# Reading a designed interface on a LysR substrate-binding domain

## The two sequences and the site

Target, a LysR substrate-binding domain-containing protein from Streptomyces: MALHTIVTEPVFALMPAAQPLAPREEVPLAELLEEDWAVPRPDGDRTREYWESTCARRDRVPSAPYEAEGRQLIEIVRAGLAVSLCQATFIEVPGVTVRPLVGNPLWYRHMLAWHHDGPLAPYGTEILRRVTDGYLSTCADSPVYARWRAQNPQAAAPAGQSPSAQS

Starting binder, a minibinder of 80 residues: MSEEFEDLDGDDNVEEIHSDDNIVIYYDKDKNTLPIRTKDGGRYEIRFRSSDGFHRIAVLHYVDDDDDDPELWFISYMEA

Predicted complex (target, then binder):
Amino acid sequence: MALHTIVTEPVFALMPAAQPLAPREEVPLAELLEEDWAVPRPDGDRTREYWESTCARRDRVPSAPYEAEGRQLIEIVRAGLAVSLCQATFIEVPGVTVRPLVGNPLWYRHMLAWHHDGPLAPYGTEILRRVTDGYLSTCADSPVYARWRAQNPQAAAPAGQSPSAQS
Amino acid sequence: MSEEFEDLDGDDNVEEIHSDDNIVIYYDKDKNTLPIRTKDGGRYEIRFRSSDGFHRIAVLHYVDDDDDDPELWFISYMEA
Repeated sequence: MALHTIVTEPVFALMPAAQPLAPREEVPLAELLEEDWAVPRPDGDRTREYWESTCARRDRVPSAPYEAEGRQLIEIVRAGLAVSLCQATFIEVPGVTVRPLVGNPLWYRHMLAWHHDGPLAPYGTEILRRVTDGYLSTCADSPVYARWRAQNPQAAAPAGQSPSAQS
Repeated sequence: MSEEFEDLDGDDNVEEIHSDDNIVIYYDKDKNTLPIRTKDGGRYEIRFRSSDGFHRIAVLHYVDDDDDDPELWFISYMEA
């Protein structure tokens, strides 16, 4: 199995629109951790693992009264009951707000996988290039992320394109 | 009866961007997707559409048989 990174995408804060931290341009994770949380199950995309580790470093008892993911998580946040994390590409719905985290402490690594000796192996570079271009074409649909990317061009570069490579 | 690579033929919005004996890769400009067809009959579609979900990239594997193993996956992990 060959794993190939498309992009690393920053993790942003997901909050109720009326949350006191929502007016900030970016939110310190430490301040966000003081709230009640909705987090996915432990075998998800490692959100729970990071959240628990960060709470332990601050000698905090975790406050995550809601275990949810997907649409259910969004509805809990929209109702003002909890905060959470999201992909930077998350498209805001009425009642929620998305903000970058100070210092970008967390990332999603998005990858494609295929068999080393499978029928796609000779075409991997072209598939990755097309997928990367497709991903980038949708980033404008997320205004907070589009602004973040304009301010952080080196950190947002696709993993298949090193900072020194131009194409 | 075995021309798997030809099921997108004639669609003005679908461009063939690569073709050889093993694979055909298309671009569907209306859907902003990459349909892929393989010699062994594999059918895939990579999507980049905006949604109210958490992921912008999806790989769909279209199977005729429940035992078909996919050749292409999308995987995402959070990391520090």

Structures and rankings alike are computed from models of the binder and target together; nothing here has been measured.

The target offers three kinds of surface. The first is an exposed strand, W107 to W114, which strand 6 of the binder lies beside, with backbone hydrogen bonds running between the two. The second is a group of helices presenting Y123, R130, V131 and G134. The third is a region around G70, I74, T89 and F90, faced by the binder's strand 5. In the starting model, the binder's L72, F74, M78 and E79 all reach the target from strand 6, while its F54 reaches the third region.

Each problem below changes the running best, meaning the best design so far. Try to predict the result before reading the solution.

## Strand 6 and its neighbors

Problem: Three changes come together: P to I at position 70, in the loop before strand 6, and L to V at position 72 and Y to G at position 77, both on strand 6. Do they help?

Solution: This design ranks worse, so the starting binder remains the running best. G77 keeps its backbone hydrogen bond to the target's R109 but loses the tyrosine's packing on M111. V72 still touches W114 but no longer L120, and I70 makes no lasting contact. Lost side-chain surface is a likely reason, though the three changes cannot be separated.

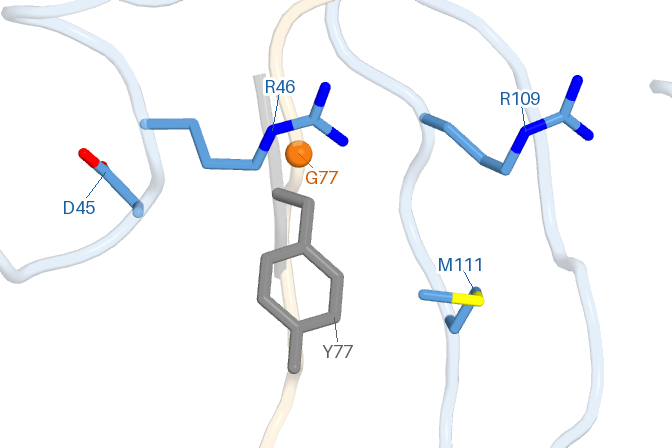
Close-up of Y to G at position 77, old side chain gray and new one orange, with the target's D45, R46, R109 and M111 in blue. Only one of the repeated predictions is pictured each time, with dashes for its possible hydrogen bonds; some don't hold up in repeat predictions, and the text doesn't count them.

Problem: Now L to T at position 72 is paired with A to V at position 80, the last residue. What does a smaller, more polar side chain do on strand 6?

Solution: The design is a far poorer predicted binder, and the running best stands. L72 had packed on the target's W114 and L120, while A80 made only slight contact. The model finds no placement it can trust for the new pair, so there are no new contacts to compare. Threonine probably offers too little oily surface for W114 and L120, but V80 is not ruled out as a contributor.

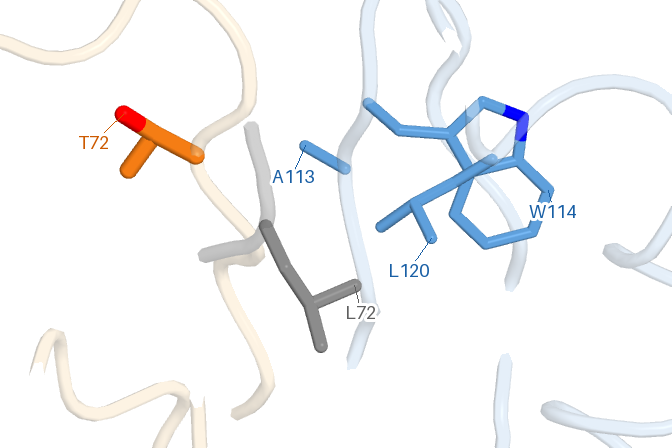
Close-up of L to T at position 72, the variant laid onto the earlier design's pose, with the target's A113, W114 and L120.

Problem: L to M at position 34, on strand 3, joins M to K at position 78, near the end of strand 6. Can the interface take a lysine there?

Solution: It ranks far worse, and the changes are dropped. M78 had packed among the target's V11, T47, L106 and Y108, and L34 on R130. Again the model settles on no reliable pose. A likely reason is that a charged lysine is a poor match for a largely oily pocket; L to M is the milder swap, but it was not tested alone.

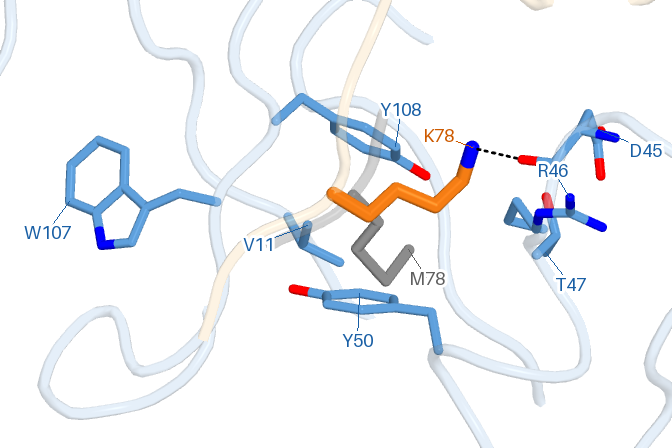
Close-up of M to K at position 78, with the target's V11, D45, R46, T47, Y50, W107 and Y108.

Problem: F to D at position 48, on strand 4, arrives with L to V at position 72 and E to T at position 79, both on strand 6. What becomes of binding?

Solution: These changes are expected to hurt badly, and none is kept. F48 had packed on the target's V131 and G134, L72 on W114 and L120, and E79 had formed a salt bridge with R109. With no dependable pose, the new contacts are unknown. The chemistry points to two suspects, a charge set against V131 and a lost partner for R109, but the design cannot say which matters more.

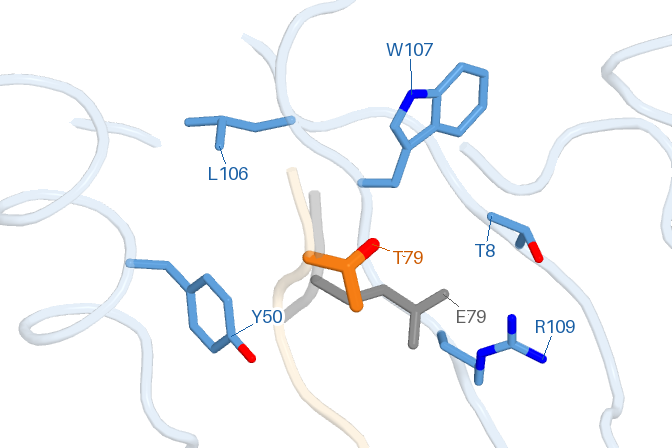
Close-up of E to T at position 79, with the target's T8, Y50, L106, W107 and R109.

## Around W114, H115 and P119

Problem: P to L at position 35, on strand 3, is combined with W to Y at position 73, on strand 6. Is the smaller aromatic ring a gain or a loss?

Solution: This is a better predicted binder, and L35 and Y73 enter the running best. Position 35 has no steady target contact before or after. Y73 keeps its packing on the target's M1 and its backbone hydrogen bond with A113, but gives up side-chain contact with A113, W114 and H115. The contacts alone do not explain the improvement.

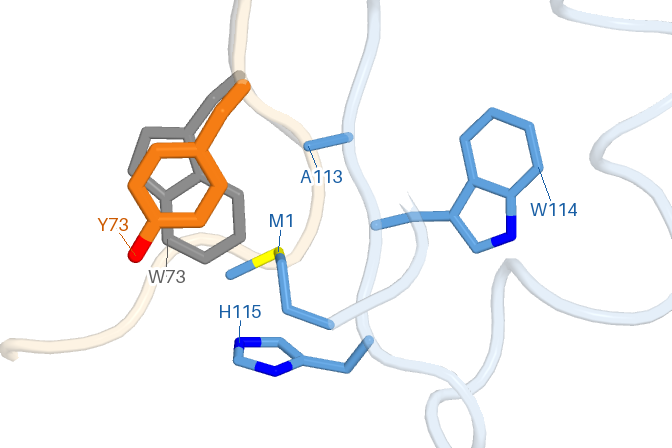
Close-up of W to Y at position 73, with the target's M1, A113, W114 and H115.

Problem: Next come F to I at position 48, on strand 4, and E to D at position 71, in the loop before strand 6. Both new side chains are smaller. What follows?

Solution: The pair ranks better and is carried forward. I48 holds the same neighbors as the phenylalanine: the target's V131, G134 and Y135. D71 stays on P119 but trades L120 for H115. An acidic group beside a histidine may be favorable, yet I48 could equally be the source of the gain.

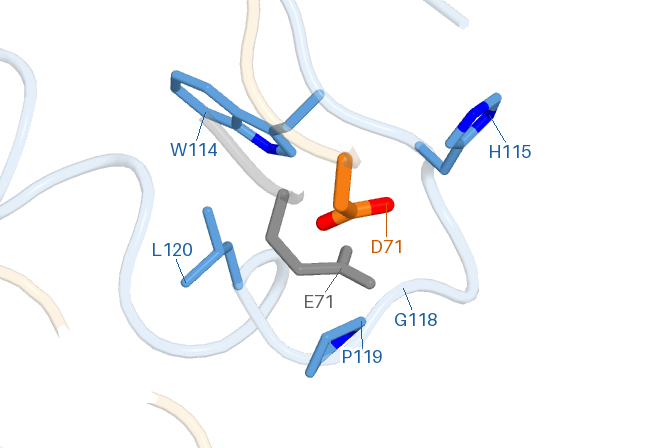
Close-up of E to D at position 71, with the target's W114, H115, G118, P119 and L120.

Problem: D to S at position 20, on strand 1, is tried with D to E at position 71, which restores the original residue, and F to Y at position 74, on strand 6. Where does this land?

Solution: It comes out level with the running best, which is left unchanged. S20 loses the aspartate's hydrogen bond to the target's Y123, and E71 moves back from H115 to L120. Y74 gains a hydrogen bond to H110, while the binder's S76 loses its own. Gains and losses may simply offset one another.

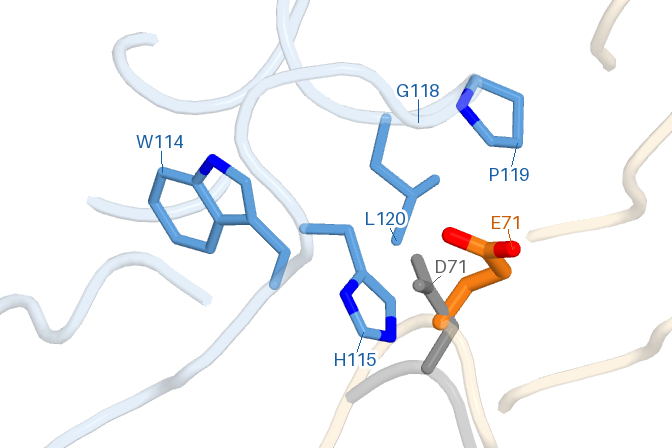
Close-up of D to E at position 71, with the target's W114, H115, G118, P119 and L120.

## H110 and the oily patch at L120

Problem: F to Y at position 74 returns, now with S to K at position 50, on strand 4, and S to G at position 76, on strand 6. Is this set any different?

Solution: It is a better predicted binder, and K50, Y74 and G76 all join the running best. K50 now packs on the target's I91, where the serine touched nothing. Y74 hydrogen-bonds to H110, though it lets go of I6 and L112, and G76 gives up the serine's own bond to H110. A tyrosine can offer H110 both an aromatic ring and a polar group, which may help, but the gain belongs to the set.

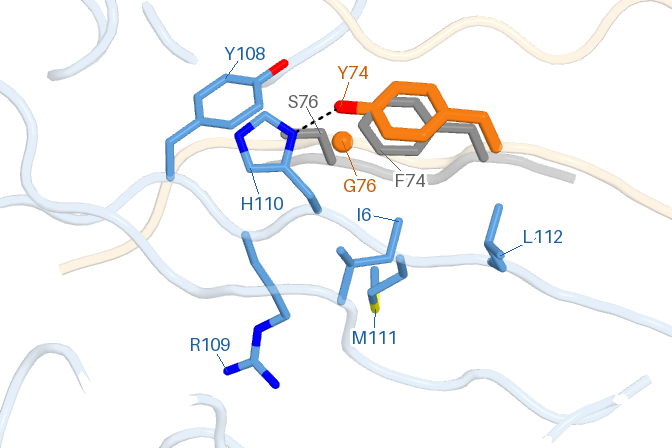
Close-up of F to Y at position 74 and S to G at position 76, with the target's I6, Y108, R109, H110, M111 and L112.

Problem: K to L at position 50 and L to K at position 72 are made together. In effect, the oily and charged residues trade places. Does the interface mind?

Solution: It ranks far worse, and the running best is untouched. L50 loses the target's I91, and K72 has no steady contact where leucine had packed on W114 and L120. A charged side chain is probably a poor partner for that oily patch, though the loss at position 50 may contribute.

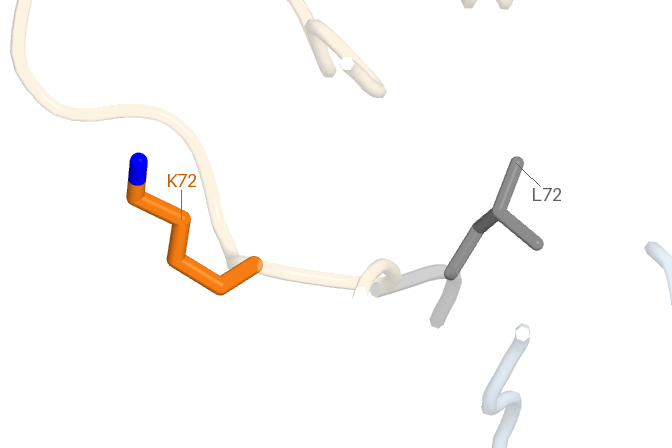
Close-up of L to K at position 72, the old binder laid onto the new pose, with no target residue close enough to be drawn.

Problem: Two neighbors on the binding strand change: L to R at position 72 and Y to M at position 74. What happens?

Solution: The design is a much poorer predicted binder and is set aside. Neither new side chain keeps a steady contact: R72 leaves the target's W114 and L120, and M74 leaves H110. Charge at position 72 and the missing polar group at position 74 are both plausible causes.

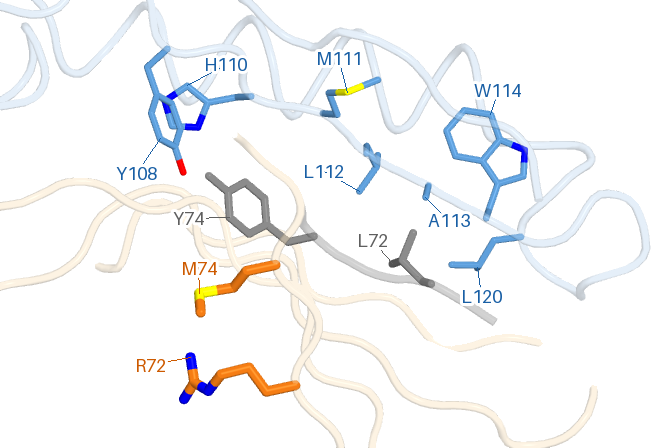
Close-up of Y to M at position 74 and L to R at position 72, with the target's Y108, H110, M111, L112, A113, W114 and L120.

## From T89 and I91 to the far end of strand 6

Problem: Four changes arrive at once: I to V at position 17, on strand 1; K to R at position 50, on strand 4; H to L at position 55, on strand 5; and I to Y at position 75, on strand 6. Better or worse?

Solution: Better, by prediction, and all four are kept. R50 still packs on the target's I91, and its side chain adds hydrogen bonds to S142 and to the backbone of T89. L55 gives up a hydrogen bond to D141 but packs on T89, Y135 and T138. Y75 reaches L3 and A113, while V17 keeps R130 and loses E126. The new polar contacts of R50 are a reasonable explanation, not a proven one.

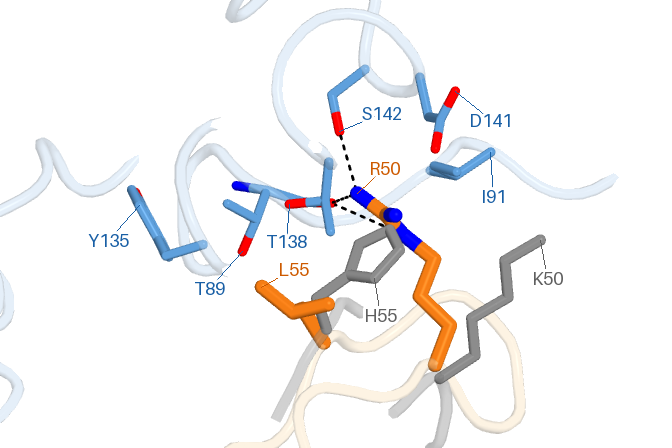
Close-up of H to L at position 55 and K to R at position 50, with the target's T89, I91, Y135, T138, D141 and S142.

Problem: I to A at position 36, on strand 3, is joined by E to D at position 79, on strand 6. The acid stays but shortens. Is that enough?

Solution: The design ranks worse, and the running best holds. D79 keeps both the salt bridge with the target's R109 and the backbone bond with W107, but no longer packs on either residue. A36 loses I127. Reduced side-chain reach at both positions is the likely cause, with the shares unknown.

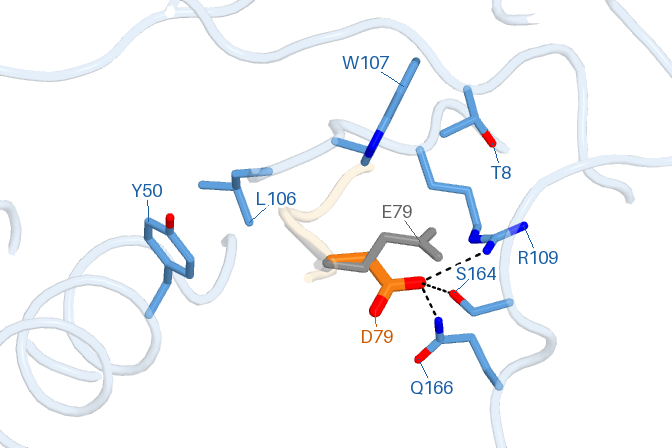
Close-up of E to D at position 79, with the target's T8, Y50, L106, W107, R109, S164 and Q166.

Problem: F to I at position 54, on strand 5, and Y to I at position 73, on strand 6, each replace an aromatic ring with a branched oily chain. Are the rings needed?

Solution: The outcome is a near tie, so neither change is adopted. I54 packs on the same target residues as before, G70, I74 and F90, and I73 keeps M1 and the backbone bond with A113. The binder's D52 loses its salt bridge with R71. At these two spots, oily bulk seems to serve about as well as a ring.

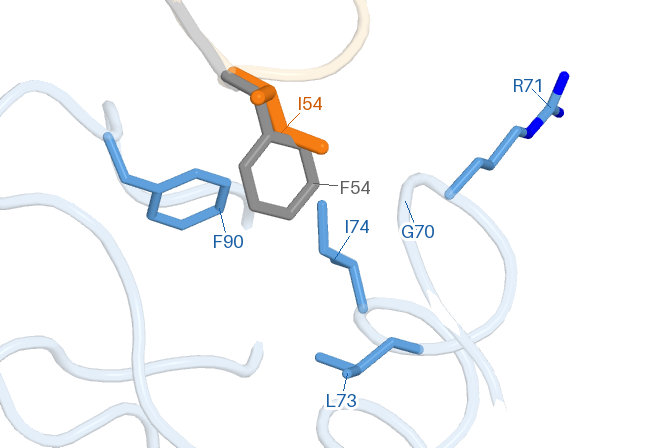
Close-up of F to I at position 54, with the target's G70, R71, L73, I74 and F90.

Problem: I to E at position 23, on strand 2, I to V at position 57, on strand 5, and G to Y at position 76 and E to S at position 79, both on strand 6, are made together. Does a large new side chain pay its way?

Solution: This set is expected to hurt, and it is not kept. Y76 does gain contacts, with hydrogen bonds to the target's D45 and T47. Against that, S79 loses the salt bridge with R109, and the binder's M78 loses its backbone bond with D45. E23 still packs on Y123, and V57 swaps H110 for Y135. The missing charge pair is a likely factor among several.

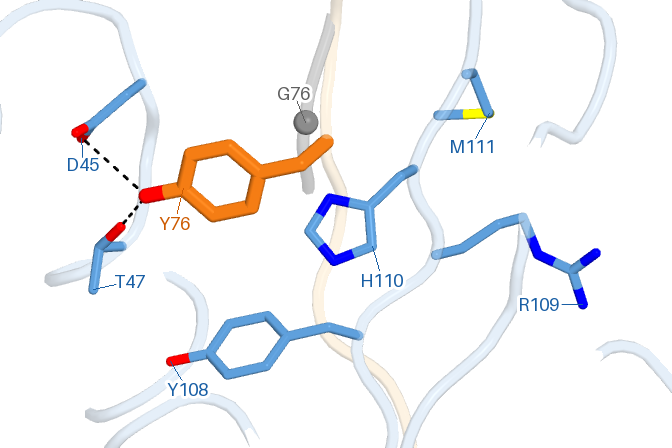
Close-up of G to Y at position 76, with the target's D45, T47, Y108, R109, H110 and M111.

Problem: R to L at position 50, I to Q at position 57 and L to W at position 72 combine. Could more oily surface on strand 6 make up for a lost charge on strand 4?

Solution: No: the design ranks far worse, and the running best remains. W72 touches more of the target than leucine did, adding L112 and I127 to W114 and L120. But L50 loses the hydrogen bonds to T89 and S142, and the binder's H18 and D20 lose Y123. More contact at one position evidently does not guarantee a better prediction.

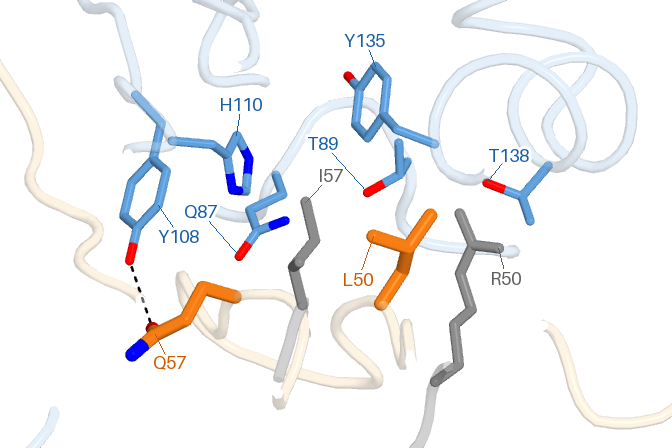
Close-up of R to L at position 50 and I to Q at position 57, the old binder laid onto the new pose, with the target's Q87, T89, Y108, H110, Y135 and T138.

## The Y123 helix and R71

Problem: N to V at position 22, in the loop after strand 1, is paired with L to R at position 72. What is the result?

Solution: It is a far poorer predicted binder, and the changes are discarded. V22 still packs on the target's Y123 but cannot replace the asparagine's hydrogen bond. R72 leaves W114 and L120 for slight contact with M1 and A113. Charge in place of oily surface at position 72 is a likely contributor.

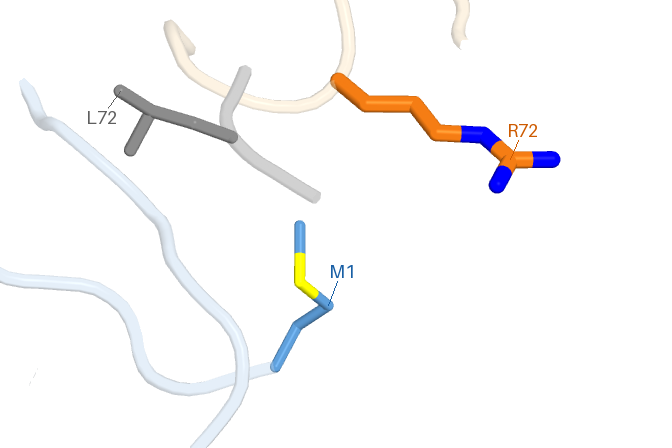
Close-up of L to R at position 72, the old binder laid onto the new pose, with the target's M1.

Problem: D to S at position 20, on strand 1, comes with D to F at position 52, in the loop before strand 5. Can an aromatic ring stand in for an acid?

Solution: The design ranks worse, and the running best does not change. S20 keeps a hydrogen bond to the target's Y123 but not the packing, and F52 still packs on R71 without the salt bridge. That lost charge pair is a tempting reason, but the design with I54 and I73 lost it too and came out level. The cause stays open.

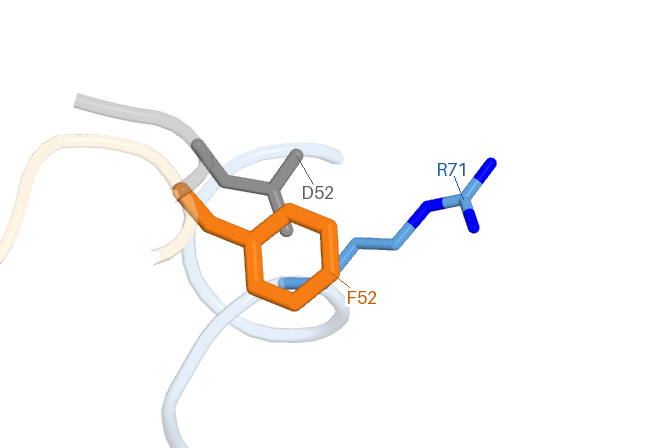
Close-up of D to F at position 52, with the target's R71.

## The whole interface

The last running best is the overall best, and it ranks far better than the start. It carries V17, L35, I48, R50, L55, D71, Y73, Y74, Y75 and G76.

Final binder: MSEEFEDLDGDDNVEEVHSDDNIVIYYDKDKNTLLIRTKDGGRYEIRIRRSDGFLRIAVLHYVDDDDDDPDLYYYGYMEA

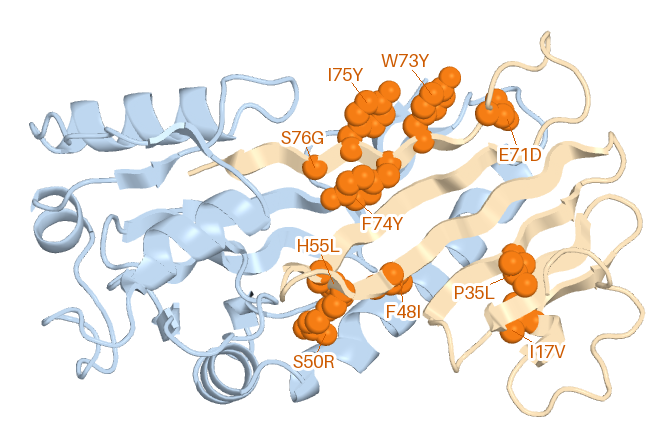
The whole final complex, target pale blue and binder pale orange, with the side chains that differ from the start as orange spheres.

## What this target wants from a binder

The predictions favor a strand laid along the target's W107 to A113, with side chains matched to each neighbor. Position 72 gives the most consistent signal: leucine suits W114 and L120, and every design replacing it, with V, T, K, R or W, ranks worse or far worse. Other changes were always present, so the size of its own effect is unknown.

At position 79, glutamate pairs with R109 and packs beside it; designs with D, S or T there all fall behind, again in company. Position 78 appears to want an oily side chain, and lysine looks risky. At position 74, tyrosine can hydrogen-bond to H110, and phenylalanine also served in earlier running bests.

On strand 4, a long positive side chain at position 50 is favored near T89, I91 and S142, and both designs with leucine there rank far worse, though position 72 changed in each. Position 48 accepts F or I against V131; aspartate is best avoided. Position 54 needs oily bulk, and F or I will do.

Some preferences remain loose. Position 73 works with Y or I, and position 71 with D or E. D20 and D52 contact Y123 and R71, but their importance is unsettled. Above all, the predictions favor avoiding charge against the oily W114 and L120 patch, and not judging a change by its number of contacts alone.